# A minibinder against a DUF7674 domain-containing protein

The binder covers a mostly helical surface of the target, a DUF7674 domain-containing protein. Leucine, isoleucine and methionine side chains lie there among lysines, arginines and a glutamate, and the binder meets them mainly with its second and third helices.

Target sequence: MKQFNESLVRKMERLASITISSLQLGKKARTKRCLALADELLSKGNEEMKNAITNVYLYSVSHYLELNRYPISKMLPVTLRNEYVKQINTSGV

Starting binder: MVEEWKKVIKKIKNPRLKEEAKKALKDYIKEKKDLRELKRELKRELKKHPKDSEKAKKLREAVRATQRELVRLHEHTAEILEIFKEEISN

This is the structural model for those sequences.
């Protein structure tokens, strides 16, 4: 039987770290590929995958983008962007 | 690295993930080629200057920086491949 949720958290921590490192290095293509991968996993994943992308990956990456004043709306693919907007609207009440 | 990526890509069933893996491999090949070409160019330029010159010192620094970028590219690409491999296994 497969162990799922802790492995997903570690996977998404690594993917977030790679995305942030690629941004810091100015590697636009690699950044774009990491974001696209995360976007597809969020779109197609089960609830465990969606939670890992939302609470681990997007949390880390969006925080970095905000701190460094990146154009988040332009950089996030659609599924990640919709989730980001939901998080802002929930906290901005 | 490339051959392992090709084997993993063949096993991906999700067509959108498969296409993203193909794009990642293509970007890796291009970036690796570009960095290796830059490294060769810097080494050729380095040979033109006295070993103790300020230009030779700067060029050696640039070669080392380029090598560090190649190592980081390899590490990031390998970690992304492991994420794809785990998705096939699940």
């Amino acid at each position: 039987m497969k162990q799922f949720n802790e492995s997903l958290v570690r996977k998404m921590e690594r993917l977030a770290s790679i995305t942030i490192s690629s941004l810091q290095l100015g590697k636009k293509a690699r950044t774009k590929r990491c974001l696209a991968l995360a976007d597809e996993l969020l779109s197609k994943g089960n609830e465990e995958m969606k939670n890992a992308i939302t609470n681990v990956y997007l949390y880390s990456v969006s925080h970095y983008l905000e701190l460094n004043r990146y154009p988040i709306s332009k950089m996030l693919p659609v599924t990640l962007r919709n989730e980001y907007v939901k998080q802002i609207n929930t906290s901005g009440v | 690295m490339v051959e392992e990526w090709k084997k993993v890509i063949k096993k991906i069933k999700n067509p959108r993930l498969k296409e993203e893996a193909k794009k990642a491999l293509k970007d890796y090949i291009k970036e690796k080629k570009d960095l290796r070409e830059l490294k060769r160019e810097l080494k050729r330029e380095l040979k033109k200057h006295p070993k103790d010159s300020e230009k030779a010192k700067k060029l050696r620094e640039a070669v080392r920086a380029t090598q560090r970028e190649l190592v980081r590219l390899h590490e990031h690409t390998a970690e992304i491949l492991e994420i794809f491999k785990e998705e096939i296994s699940n």

All structures and outcomes here come from computation, and no affinity has been measured. Each candidate is compared with the parent sequence, the best design up to that point.

## His76→Leu

His76, in the binder's third helix, lies against target Ile18 and Arg30 and hydrogen-bonds to the arginine. After His76→Leu, the interface is predicted to be far less stable. No reliable bound arrangement emerges, perhaps because leucine cannot supply that hydrogen bond.

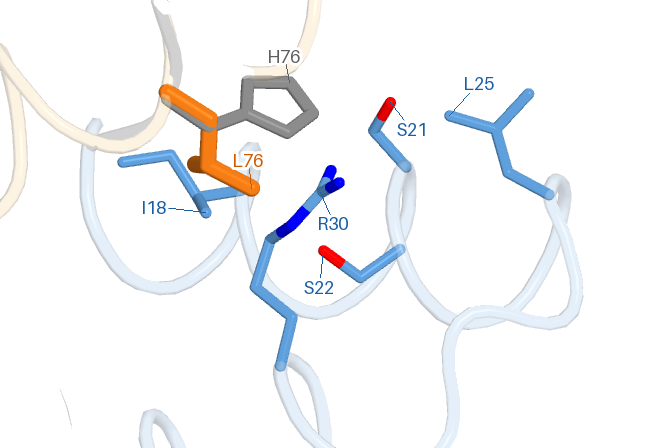
His76→Leu laid onto the parent's pose near target Ile18 and Arg30, with the old side chain gray, the new one orange and target residues blue. These views use one predicted model apiece and draw its polar contacts as dashes; the description keeps to bonds found in a majority of the models.

## Lys23→Leu

Lys23, in the binder's second helix, rests against target Arg33, bringing two positive charges together. With leucine in place, predicted binding is stronger than for the parent sequence. Leu23 keeps the contact, probably covering the arginine's hydrocarbon stem without the repulsion. The mutation is carried forward.

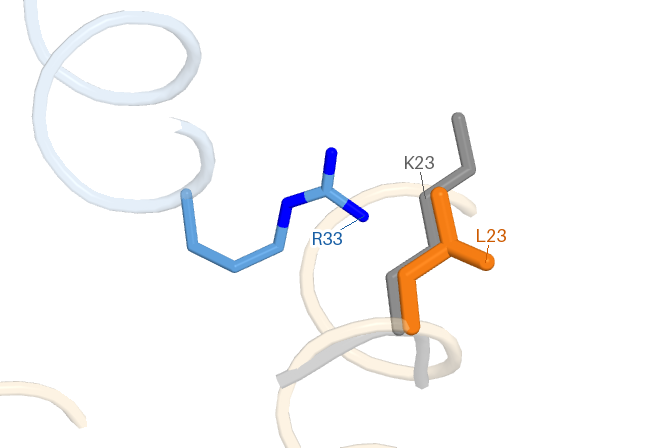
Lys23→Leu beside target Arg33.

## Leu73→Trp

Binder Leu73, in the third helix, only grazes target Arg30. The tryptophan variant is predicted to engage the target far less strongly than the parent sequence. It has no dependable placement, and although the light original contact explains little, a bulky indole may simply not fit.

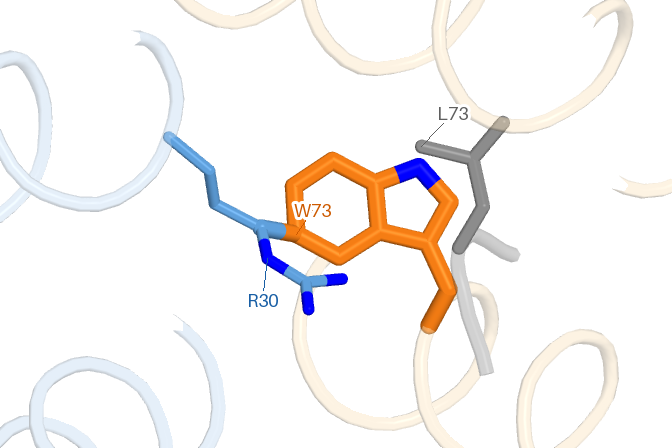
Leu73→Trp beside target Arg30.

## Glu31→Trp + Ser89→Gly

The binder's second-helix Glu31 forms salt bridges with target Lys27 and Arg30, while its third-helix Ser89 makes no lasting contact. In the double variant, the modelled interaction is greatly weakened, leaving no convincing complex. Lost charge pairing is a likely cause, but glycine may also loosen the helix, and the two effects cannot be separated.

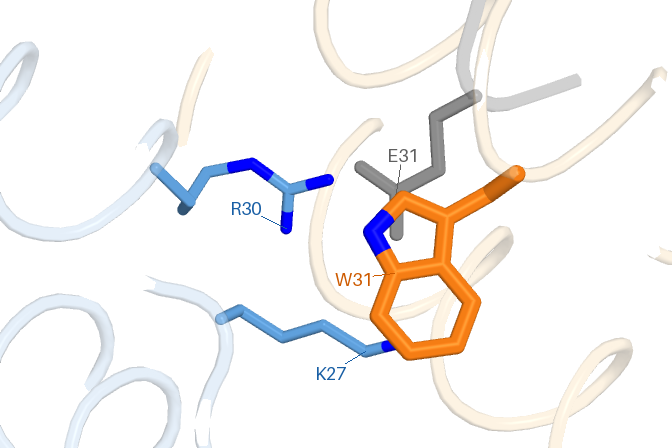
Glu31→Trp laid onto the parent's pose near target Lys27 and Arg30.

## His76→Tyr

This candidate puts a larger ring where binder His76 touches target Ile18 and hydrogen-bonds to target Arg30. If the binder takes this mutation, its complex is expected to form far less readily. The binding geometry becomes uncertain. Since leucine fares similarly, the site may need both histidine's compact shape and its polar nitrogens.

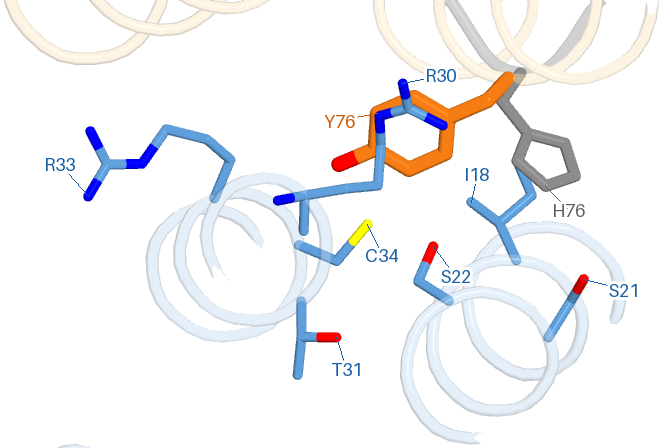
His76→Tyr laid onto the parent's pose among target residues including Ile18, Arg30 and Cys34.

## Arg16→Asp

In the parent sequence, second-helix Arg16 leans on target Glu40 and forms a salt bridge with it. The modelled interface after Arg16→Asp is far less stable. No clear docking remains, plausibly because an attraction has become a repulsion between two acids.

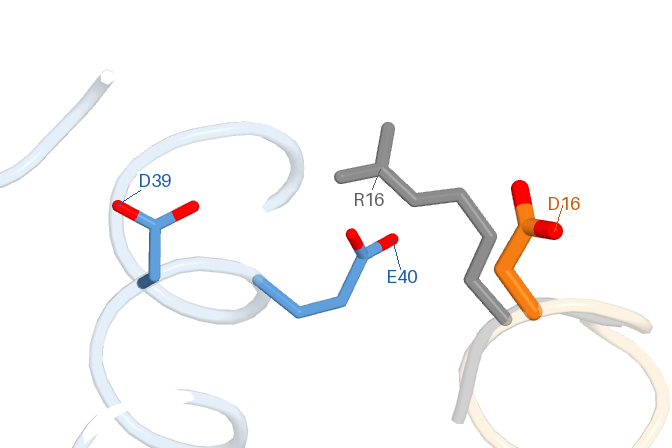
Arg16→Asp laid onto the parent's pose near target Asp39 and Glu40.

## Leu23→Ala

Binder Leu23 lies along target Arg33. With alanine in its place, computed binding is far weaker, and the binder cannot be placed with confidence. Alanine is also uncharged, so leucine's advantage probably involves its nonpolar bulk as well as the removal of lysine's charge.

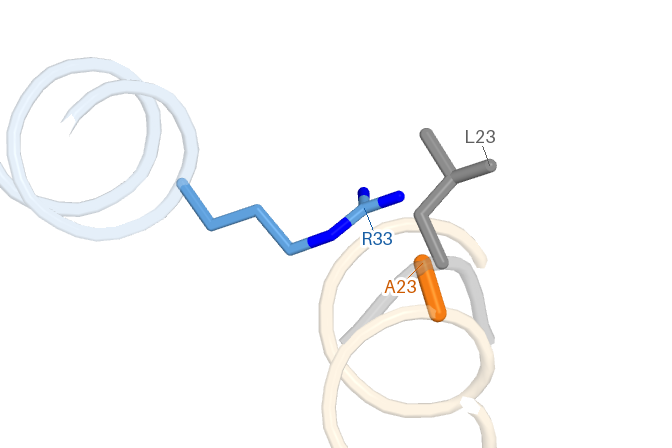
Leu23→Ala beside target Arg33.

## Leu17→Ala

Leu17, early in the binder's second helix, presses against target Glu40. The alanine variant is predicted to engage the target much less strongly than the parent sequence. It yields no trustworthy complex, suggesting that a methyl group is too small to maintain the local packing.

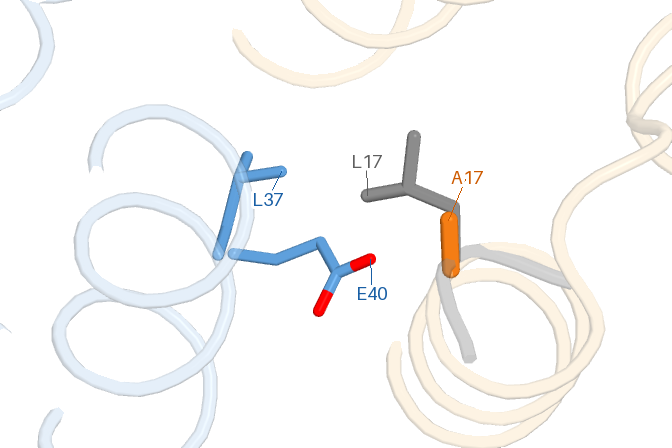
Leu17→Ala near target Leu37 and Glu40.

## Asp27→Phe

Asp27, in the binder's second helix, forms a salt bridge with target Arg33. In the phenylalanine variant, the predicted interaction is greatly weakened. No well-defined binding mode results, probably because a large neutral ring replaces an acid facing a basic patch.

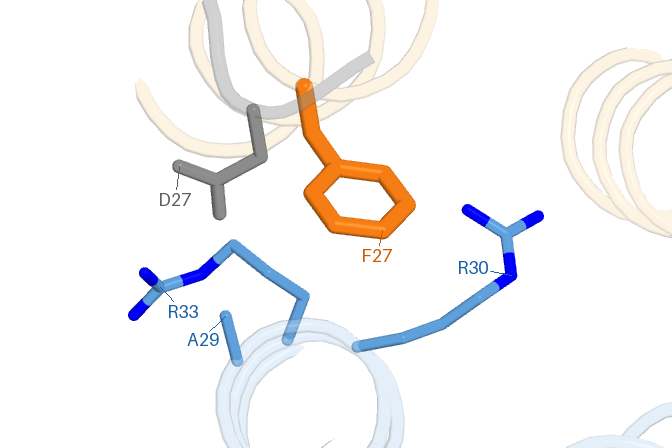
Asp27→Phe near target Ala29, Arg30 and Arg33.

## Glu86→Gln

Glu86, late in the binder's third helix, pairs with the charge of target Lys11. If it becomes glutamine, the complex is expected to form about as readily. Gln86 hydrogen-bonds to the same lysine, which may compensate for the lost salt bridge. The parent sequence keeps glutamate.

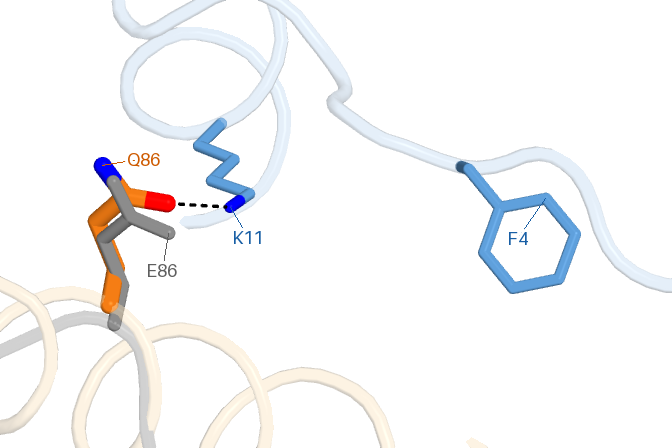
Glu86→Gln near target Phe4 and Lys11.

## Glu87→His

The neighbouring binder residue, Glu87, sits against target Leu41. After Glu87→His, the interface is predicted to be less stable. Histidine still meets that leucine, and binder Glu31 gains packing against target Lys27, so the contacts do not explain the decline.

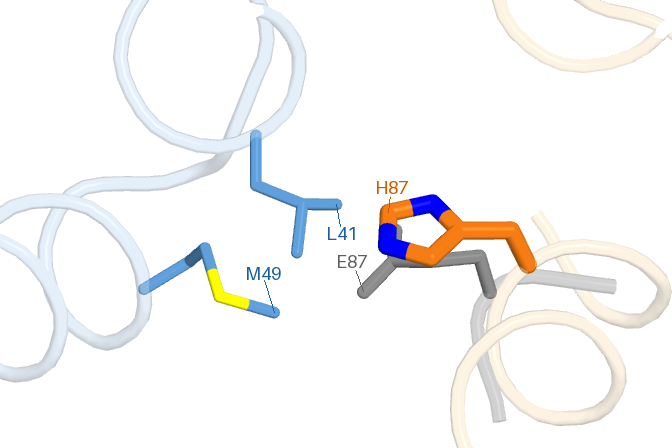
Glu87→His near target Leu41 and Met49.

## Asp27→Leu

Here an aliphatic side chain replaces binder Asp27, the salt-bridge partner of target Arg33. With leucine in place, predicted binding is weaker than for the parent sequence. The binder docks differently, with Leu27 against target Lys11 and Met12, which suggests that the salt bridge helps set its orientation.

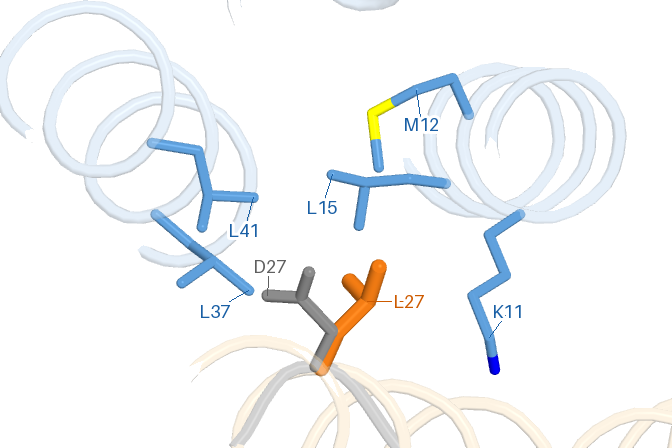
Asp27→Leu with the parent binder laid onto the new pose, near target Lys11, Met12 and Leu15.

## Glu20→Ile

In the parent sequence, second-helix Glu20 forms a salt bridge with target Arg33 and touches target Ala36. The isoleucine variant is predicted to engage the target far more strongly. Ile20 gives up the bridge and covers target Ala36 and Leu37. Burying this nonpolar patch probably outweighs the lost pairing, especially as binder Asp27 still serves the arginine. The mutation joins Leu23 in the parent sequence.

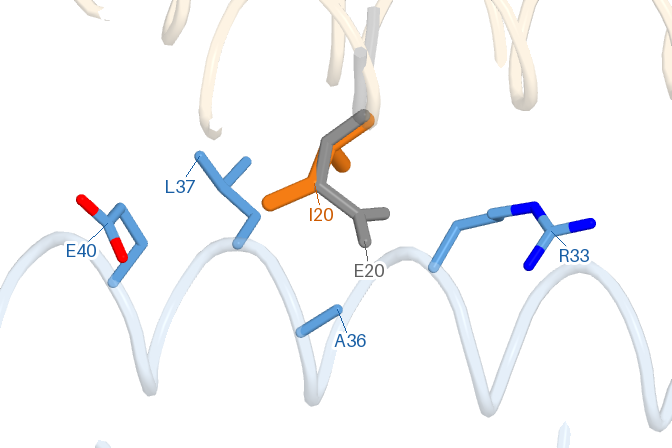
Glu20→Ile among target Arg33, Ala36, Leu37 and Glu40.

## Ile83→Leu

Ile83, in the binder's third helix, nestles against target Leu15 and Leu37. In the leucine variant, the computed interaction is weakened. Leu83 touches target Lys11, Met12 and Leu15 but loses Leu37. Moving the side chain's branch away from the backbone may suit this hydrophobic site less well.

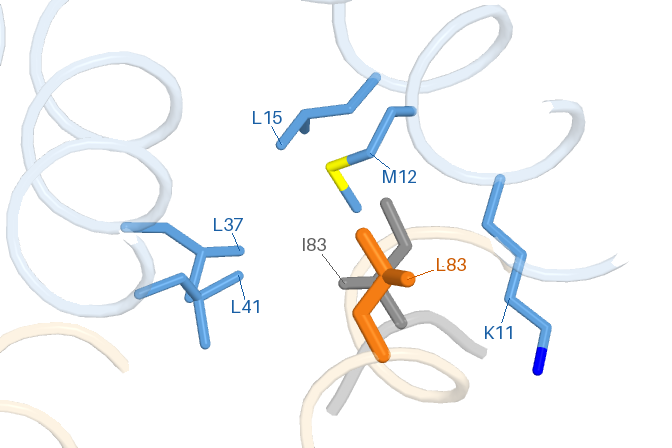
Ile83→Leu among target Lys11, Met12, Leu15 and Leu37.

## Asp27→Phe alongside Ile20

Binder Asp27 still pairs with target Arg33 now that the parent sequence carries Ile20. If it becomes phenylalanine, the complex is expected to form far less readily. Again there is no credible docking, so the added packing nearby apparently cannot make up for this substitution.

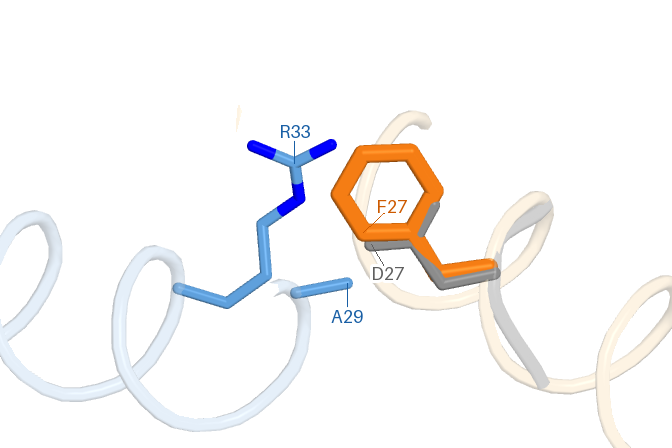
Asp27→Phe laid onto the parent's pose near target Ala29 and Arg33.

## Glu87→Ala

This candidate shortens binder Glu87, which contacts target Leu41. The modelled interface after Glu87→Ala is more stable. Ala87 only brushes target Leu41 and Met49, while binder Glu86 gains contact with target Leu8. A small nonpolar residue may let the helix settle better than glutamate or histidine does. The mutation is kept.

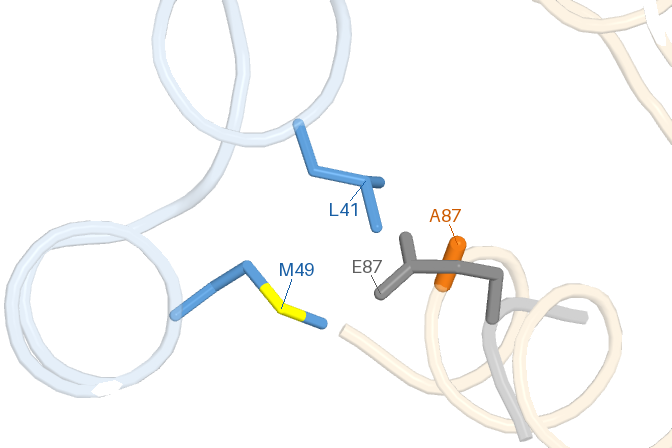
Glu87→Ala near target Leu41 and Met49.

## Ile83→Val + Asn90→Gln

Binder Ile83 now touches target Met12, Leu15 and Leu37, while the binder's terminal Asn90 just reaches target Asn46. In the double variant, the predicted interaction is strengthened. Val83 keeps the same partners, and Gln90 lies against target Met49. Binder Ala24 and Ile80 also gain contacts with target Arg33 and Arg30, respectively. The binder may seat more closely, though neither mutation can be credited alone. Both are carried forward.

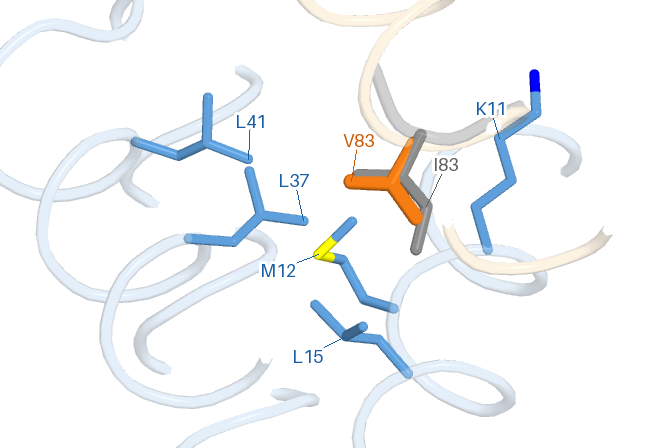
Ile83→Val among target Met12, Leu15 and Leu37.

## Asn14→Lys + Asp27→Phe

Asn14, in a binder loop, hydrogen-bonds to target Glu40, and binder Asp27 pairs with target Arg33. With both mutations in place, predicted binding is far weaker, and no reliable complex appears. Asp27→Phe alone has this effect in earlier parent sequences, so the contribution of Lys14 is unknown.

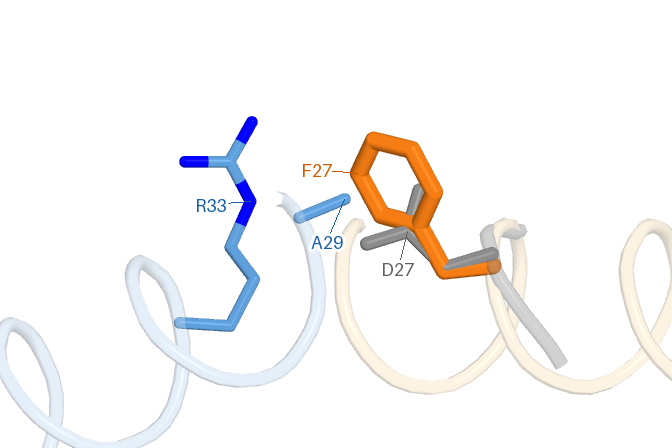
Asp27→Phe near target Ala29 and Arg33.

## The resulting design

The best design carries Glu20→Ile + Lys23→Leu + Ile83→Val + Glu87→Ala + Asn90→Gln. Its interface is modelled with confidence, and its predicted binding ranks far above that of the starting binder.

Final sequence: MVEEWKKVIKKIKNPRLKEIAKLALKDYIKEKKDLRELKRELKRELKKHPKDSEKAKKLREAVRATQRELVRLHEHTAEILEVFKEAISQ

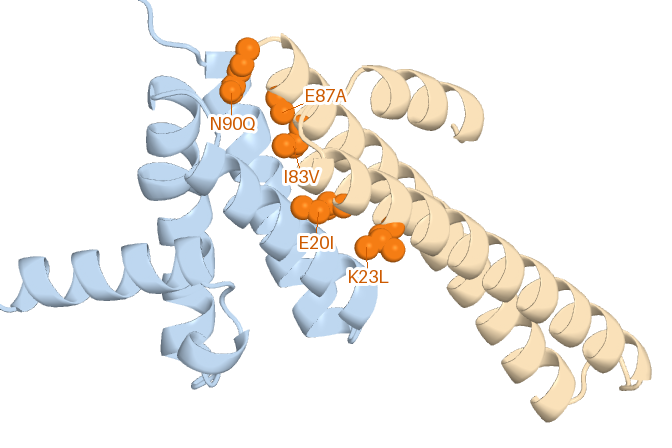
The whole final complex, with the target pale blue, the binder pale orange and side chains that differ from the start as orange spheres.

## What this target wants from a binder

Along the binder's second helix, the predictions favor substantial aliphatic side chains flanked by complementary charges. Leu17, Ile20 and Leu23 cover the target helix from Arg33 to Leu41. At one end, binder Arg16 faces target Glu40. At the other, binder Asp27 pairs with target Arg33, and binder Glu31 with target Lys27 and Arg30, although Glu31 is never mutated alone.

Along the binder's third helix, they favor His76 against target Ile18 and Arg30, a β-branched residue at 83 against target Met12, Leu15 and Leu37, and a small one at 87. Binder position 86 accepts glutamate or glutamine opposite target Lys11. Val83 and Gln90 in the binder are supported only as a pair.

The predictions argue against trimming the binder's leucines at 17 and 23 to alanine, reversing the charge at 16, or making 27 hydrophobic. They also disfavor lysine at 23, tryptophan at 73, leucine or tyrosine at 76, leucine at 83 and histidine at 87. Added hydrophobicity is favored where it covers nonpolar surface and leaves the target's basic residues with polar partners.